Mutations in a minibinder against a Leptospira MqsR family toxin

The target is a type II toxin-antitoxin system MqsR family toxin from Leptospira, possibly a single domain of it: MAPTYSLEKIKKLIRENKCGMTVSATKDAFEYFTLNQDEAIEEVLDLKKENFKKTMPSKQVVGLFQDVYKKSISGKDAYIKLQISKKGDAVIISFHDYT

The starting design is a 68-residue minibinder: MISKEEFIKLAEKALGMKLDDYELVWEKPSEVRGKRYIAGKFINKKTGKEMYVRLDIDKDKTKAFIFQ

A model of the two together, with the target as the first chain:
Amino acid sequence: MAPTYSLEKIKKLIRENKCGMTVSATKDAFEYFTLNQDEAIEEVLDLKKENFKKTMPSKQVVGLFQDVYKKSISGKDAYIKLQISKKGDAVIISFHDYT
Amino acid sequence: MISKEEFIKLAEKALGMKLDDYELVWEKPSEVRGKRYIAGKFINKKTGKEMYVRLDIDKDKTKAFIFQ
């Protein structure tokens, strides 16, 4: 299965400073991994295609999909969920433990 | 790992504010890119607002990072 969004396009948007992170994802990145927002975004920049796990529909916006990645950070697996918003920004939707 | 009381004192020094209105919910070890810290979560007892602090306590200098 392939992701909805090209990971390279996500990374390009991040480098163009067209990236946001939800309040819950920002809190979870700190709670589970003690990472601030910039550090969490750096982890997204380090994702590889092999980290992709699945696509799922957005609960908030009908017709949008979100891609889930799994990545080990400091010995603990992270659940990282990404989308491109309708206005074209990358958004980190989730950044919590993968359980 | 340092006591909750010691963490609070260091956090107050780093933030330049008293934390009388906050409760320290947890403190735990943190490692970011090979550097060690102690991280903690405070909740304001009056408002319920959350504050996250990370302290670099391996050096003579104490730094705090607040996340929102």
């Amino acid at each position: 299965m392939a992701p909805t969004y090209s990971l390279e396009k996500i990374k390009k948007l991040i480098r163009e400073n067209k990236c946001g992170m939800t309040v819950s994802a920002t809190k979870d990145a700190f709670e589970y991994f003690t990472l601030n927002q910039d550090e969490a975004i750096e982890e997204v920049l380090d994702l590889k295609k092999e980290n992709f796990k699945k696509t799922m529909p957005s609960k908030q916006v009908v017709g949008l999909f979100q891609d889930v990645y799994k990545k080990s950070i400091s010995g603990k697996d992270a659940y990282i969920k990404l989308q491109i918003s309708k206005k074209g920004d990358a958004v980190i939707i989730s950044f919590h433990d993968y359980t | 790992m340092i006591s909750k009381e010691e963490f609070i004192k260091l956090a107050e020094k780093a933030l330049g504010m008293k934390l009388d209105d906050y409760e320290l919910v947890w403190e735990k070890p943190s490692e970011v890119r090979g550097k060690r810290y102690i991280a903690g979560k405070f909740i304001n007892k009056k408002t319920g607002k959350e504050m996250y602090v990370r302290l670099d306590i391996d050096k003579d200098k104490t730094k705090a990072f607040i996340f929102q």

The site is a largely helical surface of the target. It includes Val23, Thr26, Lys27, Phe30 and Glu31, a loop carrying Thr34, Leu35 and Asn36, and then helical Glu39 and Glu43, with Lys71 to Ser74 nearby. The binder faces it mainly with beta strands. None of these binders has been made or assayed, and all structures and outcomes are computed. Each trial mutates the working design, the best so far, and is compared with it.

Trial 1. Serine 30, on the binder's first strand, is changed to isoleucine. The serine packs against the target's Thr34 and hydrogen-bonds to it. The mutation is predicted to be harmful and is dropped. No reliable binding pose emerges, probably because isoleucine lacks the hydroxyl and brings branched bulk to a close polar contact.

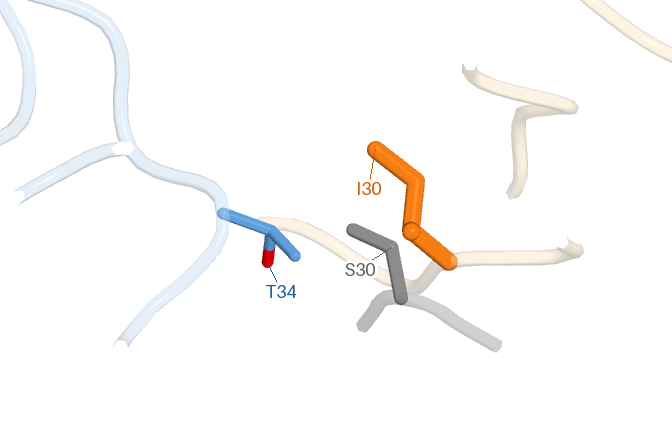
Serine 30 to isoleucine beside the target's Thr34, with the old side chain in gray, the new one in orange and the target in blue. Only one of the repeated predictions is pictured each time, with dashes for its possible hydrogen bonds; some don't hold up in repeat predictions, and the text doesn't count them.

Trial 2. The mutations are valine 32 to threonine, arginine 33 to tyrosine and tyrosine 52 to arginine. First-strand Val32 lies against the target's Leu35 and Glu39, and loop residue Arg33 grazes its Glu39, Glu42 and Glu43. Third-strand Tyr52 packs against the target's Phe30 and Glu31 and hydrogen-bonds to the latter. The set is predicted to be harmful and is discarded. The binder's placement becomes uncertain; losing the Tyr52 ring may contribute, but the three effects cannot be separated.

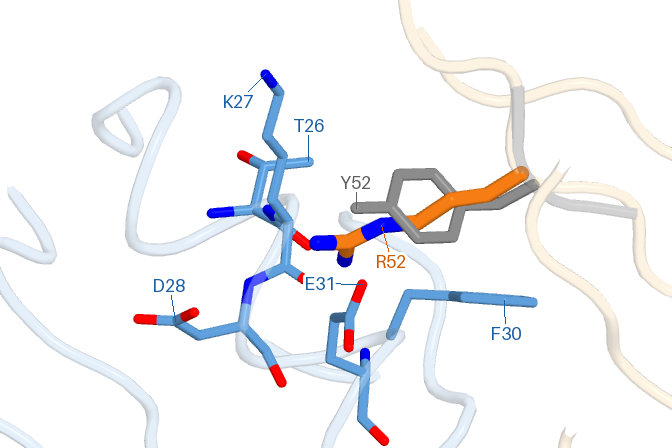
Tyrosine 52 to arginine, overlaid on the earlier design's pose, with the target's Lys27, Phe30 and Glu31.

Trial 3. Lysine 41, which forms a salt bridge from the second strand to the target's Glu31, becomes alanine. The prediction is that this is harmful, so the lysine stays. The variant has no dependable pose, suggesting that the charge pair helps locate the binder on the target's helix.

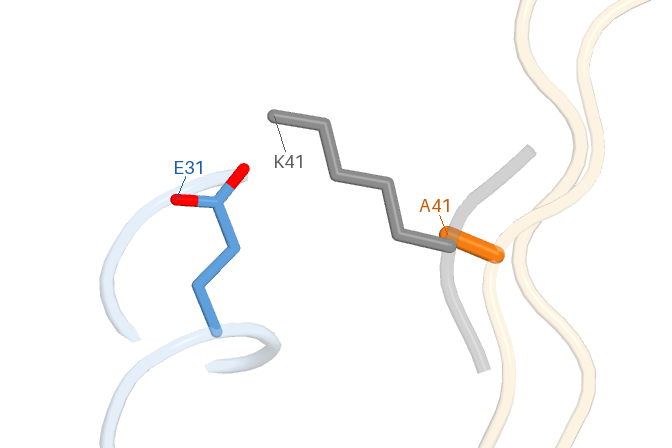
Lysine 41 to alanine, with the target's Glu31.

Trial 4. The binder takes glutamate 31 to alanine, alanine 39 to glycine and glutamate 50 to arginine. Its first-strand Glu31 only brushes the target's Thr34 and Ser74, second-strand Ala39 packs against the target's Phe30 and Thr34, and third-strand Glu50 pairs with the target's Lys27. Together the mutations are predicted to be harmful, and none is kept. No clear pose is found. Glycine could loosen the strand and arginine could repel the target's Lys27, though neither is tried alone.

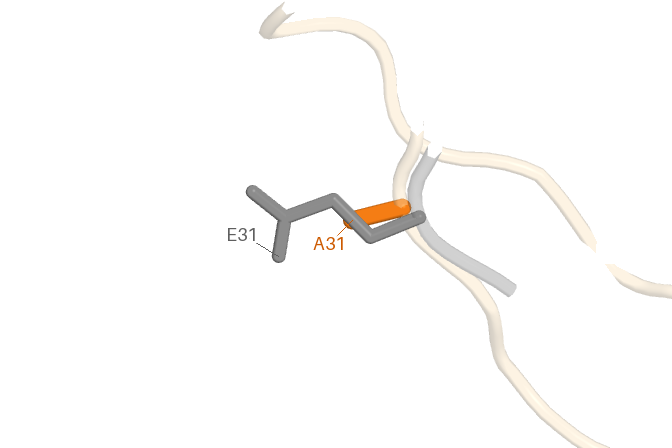
The binder's glutamate 31 to alanine, overlaid on the earlier design's pose, with no target residue near enough to draw.

Trial 5. Tyrosine 52 to proline replaces the ring that contacts the target's Phe30 and Glu31. This is predicted to be harmful and is rejected. The complex cannot be modelled with confidence. Proline offers neither ring nor hydroxyl and also disrupts strand hydrogen bonding, so the damage may be to the fold as well as the interface.

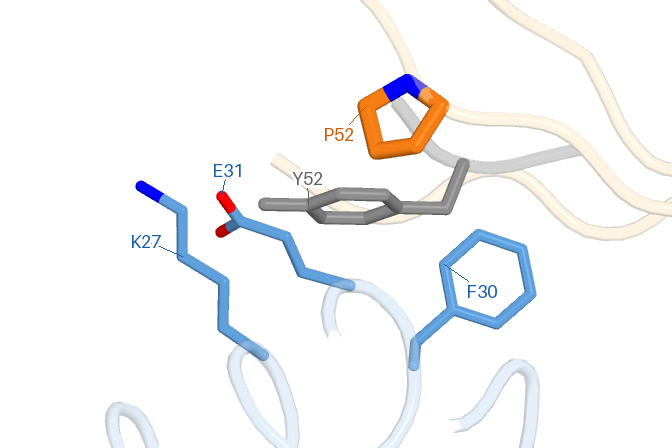
Tyrosine 52 to proline, with the target's Lys27, Phe30 and Glu31.

Trial 6. The first strand receives tryptophan 26 to phenylalanine and proline 29 to aspartate. Trp26 rests on the target's Phe30, while Pro29 hardly reaches its Thr34. The pair is predicted to be harmless but no improvement, and is not adopted. Phe26 packs against the target's Glu31 instead, and Asp29 has no stable contact. The binder's Lys28 gains packing on the target's Thr34, but both it and Arg33 approach target lysines. A smaller ring seems tolerable at position 26.

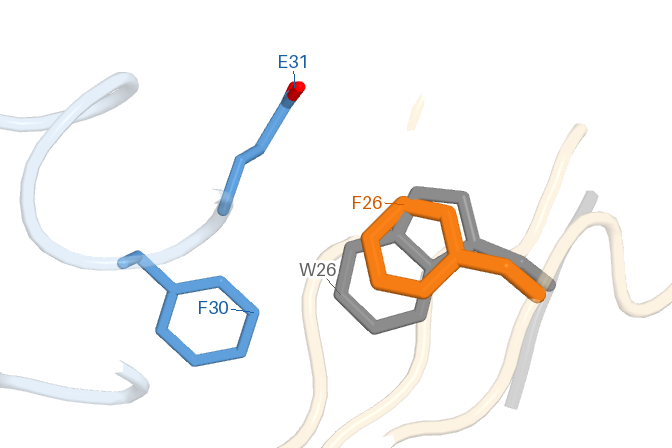
Tryptophan 26 to phenylalanine, with the target's Phe30 and Glu31.

Trial 7. This variant combines serine 30 to glutamine, tyrosine 52 to serine and phenylalanine 67 to threonine. Ser30 bonds to the target's Thr34, Tyr52 covers its Phe30 and Glu31, and Phe67, in the binder's terminal loop, touches its Phe30 and Asn36. The combination is predicted to be harmful and is set aside. Its pose is unresolved, perhaps because two rings leave the target's Phe30 together, although Gln30 could also be responsible.

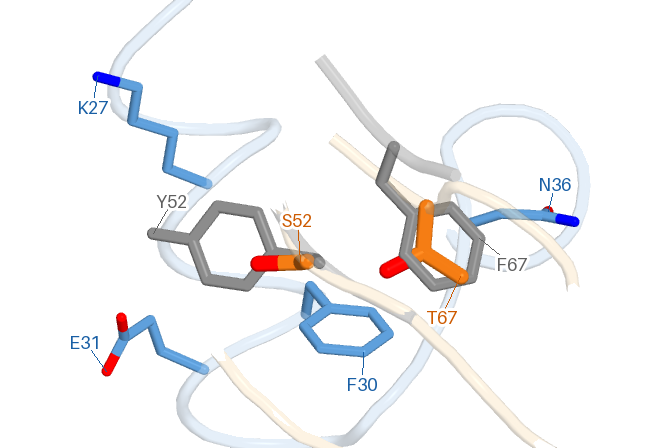
Tyrosine 52 to serine and phenylalanine 67 to threonine, overlaid on the earlier design's pose, with the target's Lys27, Phe30, Glu31 and Asn36.

Trial 8. The binder's glutamate 31, in marginal contact with the target's Thr34 and Ser74, becomes serine. The mutation is predicted to be harmless, without benefit, and the working design stands. Ser31 just reaches the target's Ser74, and the binder's Trp26 gains a hydrogen bond to the target's Glu31. The charge at this peripheral position appears dispensable.

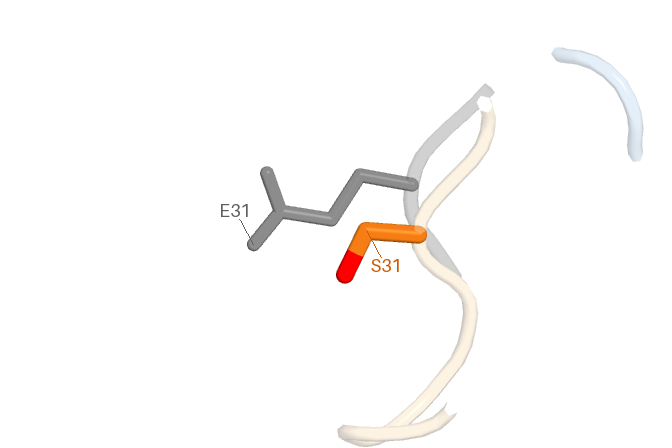
The binder's glutamate 31 to serine, with no target residue in drawing range.

Trial 9. Lysine 9 to arginine accompanies arginine 54 to lysine. Lys9, in the first helix, has no lasting target contact. Third-strand Arg54 hydrogen-bonds to the backbone of the target's Thr34 and forms a salt bridge with its Glu39. The pair is predicted to be helpful, and both mutations enter the working design. Lys54 keeps both interactions and adds packing against the target's Phe30. The binder's Trp26 also bonds to the target's Glu31, and its Lys28 packs on the target's Thr34. Since Arg9 remains out of contact, a better fit of the slimmer lysine is the likelier explanation, though it is not isolated.

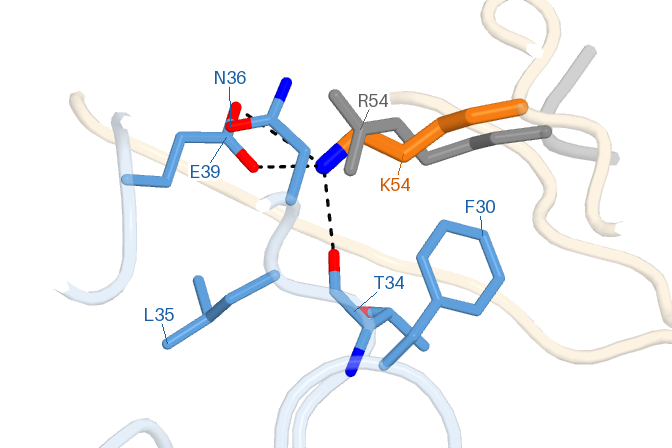
Arginine 54 to lysine, with the target's Phe30, Thr34 and Glu39.

Trial 10. The mutations are lysine 41 to isoleucine and glutamate 50 to threonine. Lys41 pairs with the target's Glu31, while Glu50 pairs with the target's Lys27 but also sits near that same Glu31. The variant is predicted to be very harmful and is abandoned. It has no trustworthy pose. Trial 3 points to the missing lysine as a likely cause, without clearing the threonine.

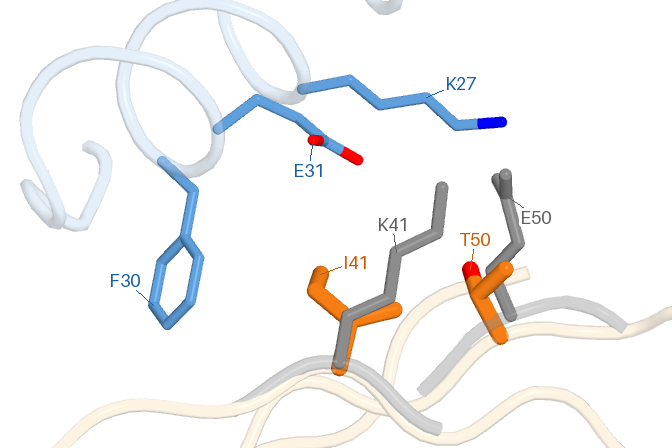
Lysine 41 to isoleucine and glutamate 50 to threonine, overlaid on the earlier design's pose, with the target's Lys27, Phe30 and Glu31.

Trial 11. Serine 30 to alanine is made with lysine 54 to arginine. Both old residues hydrogen-bond to the target's Thr34, and Lys54 also contacts its Phe30 and Glu39. These mutations are predicted to be harmful, so neither is retained. The binding pose becomes uncertain. Arg54 is compatible with a defined pose in the starting design, which directs suspicion to the lost serine hydroxyl, although the reversion may also cost something.

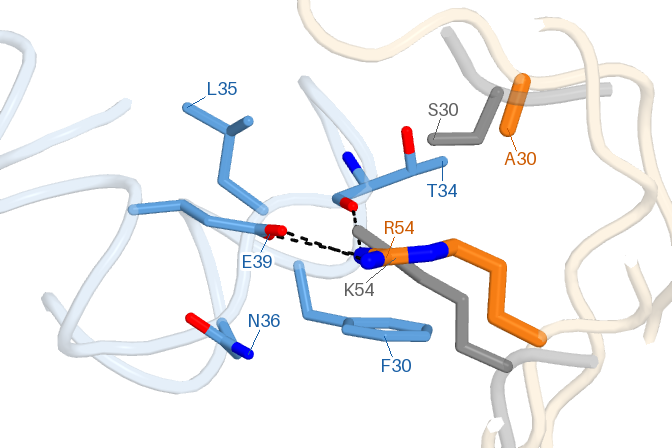
Lysine 54 to arginine and serine 30 to alanine, with the target's Phe30, Thr34 and Glu39.

Trial 12. Glutamate 50 to isoleucine replaces the residue that bridges to the target's Lys27 while lying close to its Glu31. The mutation is predicted to be helpful and joins the working design. Ile50 makes no persistent target contact, and the binder's Trp26 loses its contacts with the target's Glu31. Relief of charge repulsion may outweigh the lost salt bridge, and isoleucine also suits a strand. The arginine and threonine tried here earlier came with other mutations that could have masked any benefit.

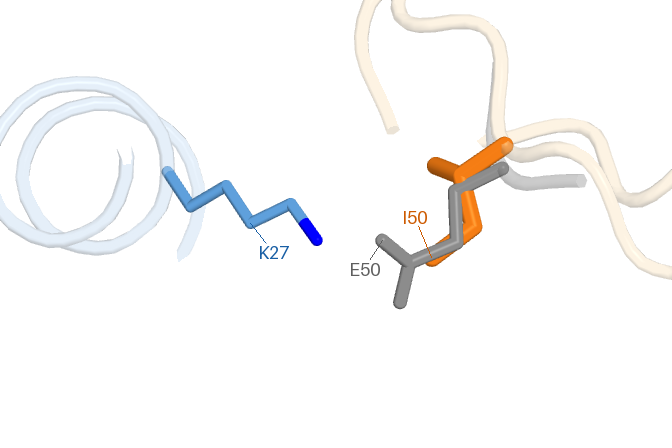
Glutamate 50 to isoleucine, with the target's Lys27.

Trial 13. The binder receives lysine 41 to glutamine, tyrosine 52 to methionine and phenylalanine 65 to leucine. Lys41 and Tyr52 both engage the target's Glu31, Tyr52 also packs against its Lys27 and Phe30, and fourth-strand Phe65 skims its Asn36. The set is predicted to be strongly harmful and is not kept. No convincing pose remains, plausibly because the target's Glu31 loses a salt bridge and a hydrogen bond at once. The share of each mutation is unknown.

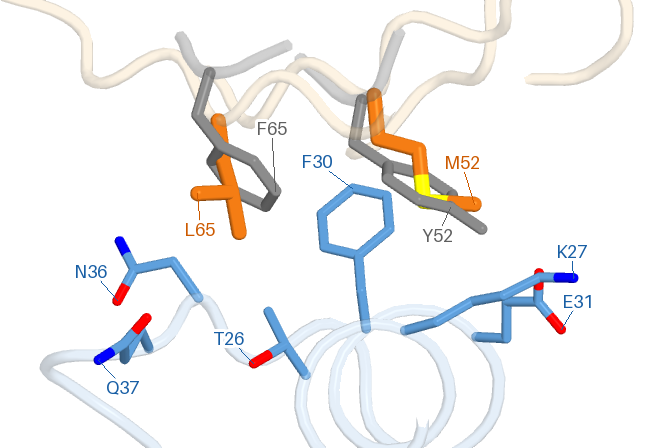
Tyrosine 52 to methionine and phenylalanine 65 to leucine, with the target's Lys27, Phe30, Glu31 and Asn36.

Trial 14. This trial makes lysine 28 to arginine, valine 53 to alanine and aspartate 56 to serine. First-strand Lys28 bonds to the backbone of the target's Glu31 and packs on its Thr34. On the third strand, Val53 has slight contact with the target's Phe30, and Asp56 has no steady partner. The three are predicted to be harmless, with no gain, and are left out. Arg28 keeps the lysine's contacts and adds a bond to the backbone of the target's Phe30, while the other two positions stay peripheral. Either long, basic side chain apparently serves at position 28.

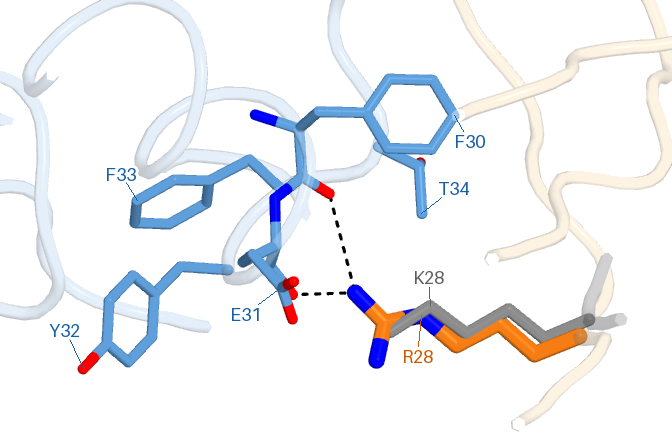
Lysine 28 to arginine, with the target's Phe30, Glu31 and Thr34.

Trial 15. Leucine 24 to methionine, valine 53 to alanine and phenylalanine 67 to leucine are made together. First-strand Leu24 has no regular target contact, Val53 grazes the target's Phe30, and Phe67 now packs against its Thr26. The combination is predicted to be very helpful, and all three are carried forward. Leu67 packs against the target's Val23, Thr26 and Lys27, while Met24 and Ala53 add no contacts. Elsewhere, the binder's Trp26, Arg33 and Tyr37 gain contacts with the target's Glu31, Ser74 and Thr34, respectively, and its Lys28 and Val32 lose packing. Leucine may fit the helix surface better than a flat ring, but the gain belongs to the set.

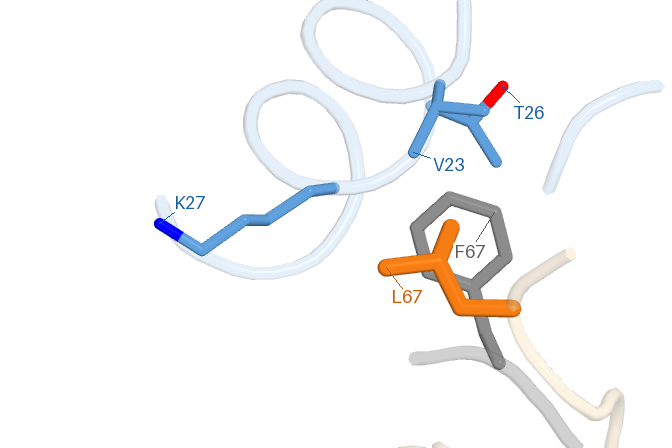
Phenylalanine 67 to leucine, with the target's Val23, Thr26 and Lys27.

Trial 16. Glycine 40, on the second strand and scarcely touching the target's Phe30, becomes valine. The mutation is predicted to be severely harmful, and glycine stays. Val40 is just as marginal a contact, and the binder's Tyr37 comes off the target's Thr34. That seems too little to explain the effect; the added side chain may crowd the binder's own fold.

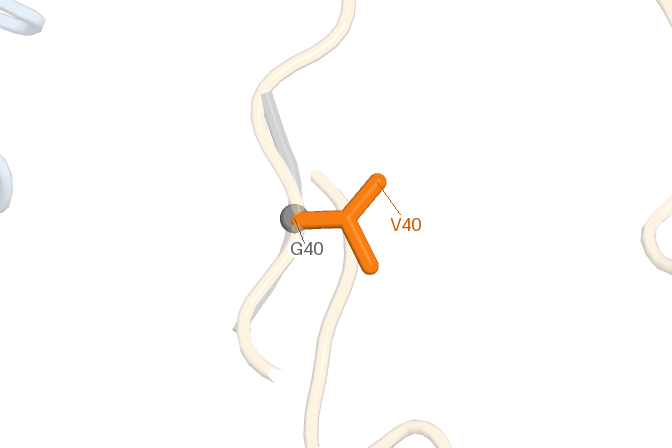
Glycine 40 to valine, with no target residue near enough to draw.

Trial 17. Lysine 28 to arginine is paired with glutamine 68 to asparagine. Lys28 bonds to the backbone of the target's Glu31, and terminal Gln68 lightly touches its Val23. Both together are predicted to be harmless but no better, leaving the working design unchanged. Each new residue reproduces the old contact, as might be expected of such conservative replacements.

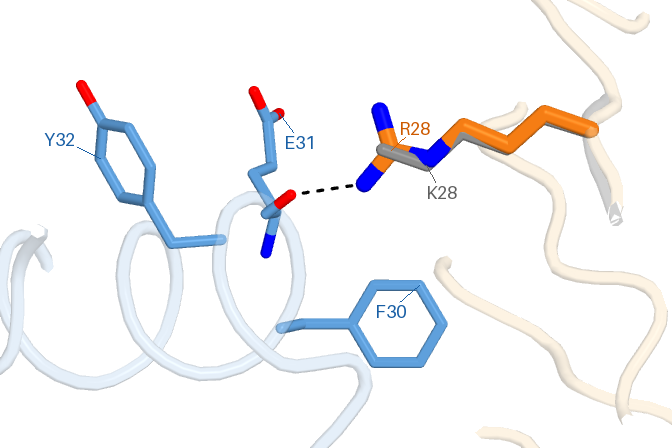
Lysine 28 to arginine, with the target's Phe30, Glu31 and Tyr32.

Trial 18. The mutations are tyrosine 22 to tryptophan, on the first strand, and aspartate 56 to serine. Neither old residue holds a target contact. The pair is predicted to be highly harmful and is discarded. The new residues also stay out of contact, yet the interface shifts. The binder's Tyr37 and Lys54 lose packing on the target's Thr34, and its Arg33 trades the target's Ser74 for Asp46, while its Lys28 and Val32 regain some packing. Ser56 is tolerated in trial 14, so an indirect effect of the bulkier tryptophan is plausible but unproven.

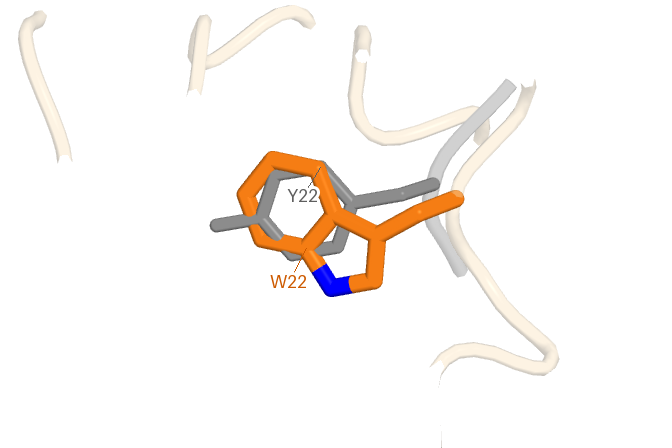
Tyrosine 22 to tryptophan, with no target residue in drawing range.

Trial 19. Lysine 41, the salt-bridge partner of the target's Glu31, becomes proline. This is predicted to be very harmful and is rejected. The binder has no well-defined pose. As with every replacement tried here, the positive charge is lost, and proline probably distorts the strand as well.

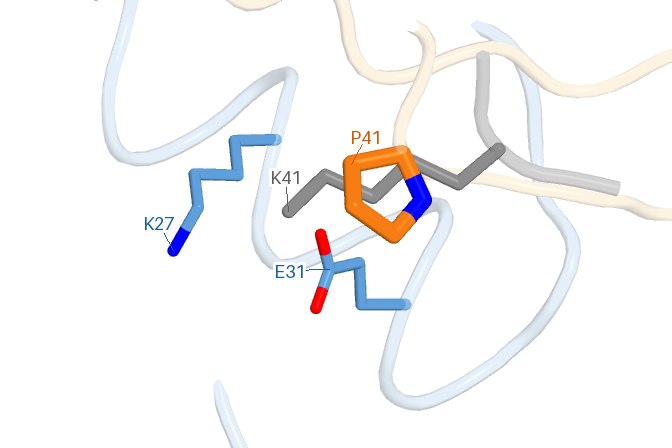
Lysine 41 to proline, overlaid on the earlier design's pose, with the target's Lys27 and Glu31.

The best design comes from trial 15 and carries Arg9, Met24, Ile50, Ala53, Lys54 and Leu67. It is predicted to be far better than the start, and its interface is modelled with confidence: MISKEEFIRLAEKALGMKLDDYEMVWEKPSEVRGKRYIAGKFINKKTGKIMYAKLDIDKDKTKAFILQ

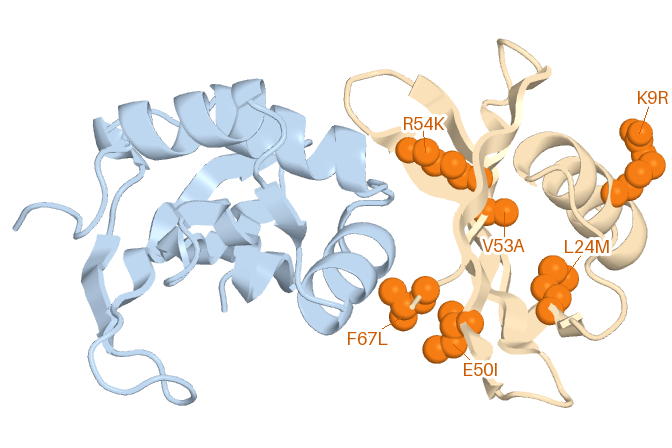
The final complex, with the target in pale blue, the binder in pale orange and the side chains that differ from the start as orange spheres.

For this target, the predictions favor a sheet that surrounds the target's Phe30 with nonpolar surface, supplied by the binder's Trp26, Ala39, Tyr52, Phe65 and the stem of Lys54. They also favor specific polar partners around that patch. The target's Glu31 is best met by lysine at binder position 41, tyrosine at 52, and lysine or arginine at 28 for its backbone. The target's Thr34 suits a small hydroxyl side chain, Ser30, with packing from Tyr37. The target's Glu39 pairs with the binder's Lys54 and Lys63, and its Glu43 with Arg33. Leucine at binder position 67 covers the target's Val23, Thr26 and Lys27, although its benefit is seen only alongside other mutations.

At binder position 50, the predictions prefer isoleucine to a glutamate near the target's Glu31, even at the price of a salt bridge. They argue against removing the charge of the binder's Lys41, replacing its Ser30 or Tyr52, or putting proline at 41 or 52. They also disfavor added bulk at Gly40 and possibly Tyr22, despite how little those binder residues touch the target.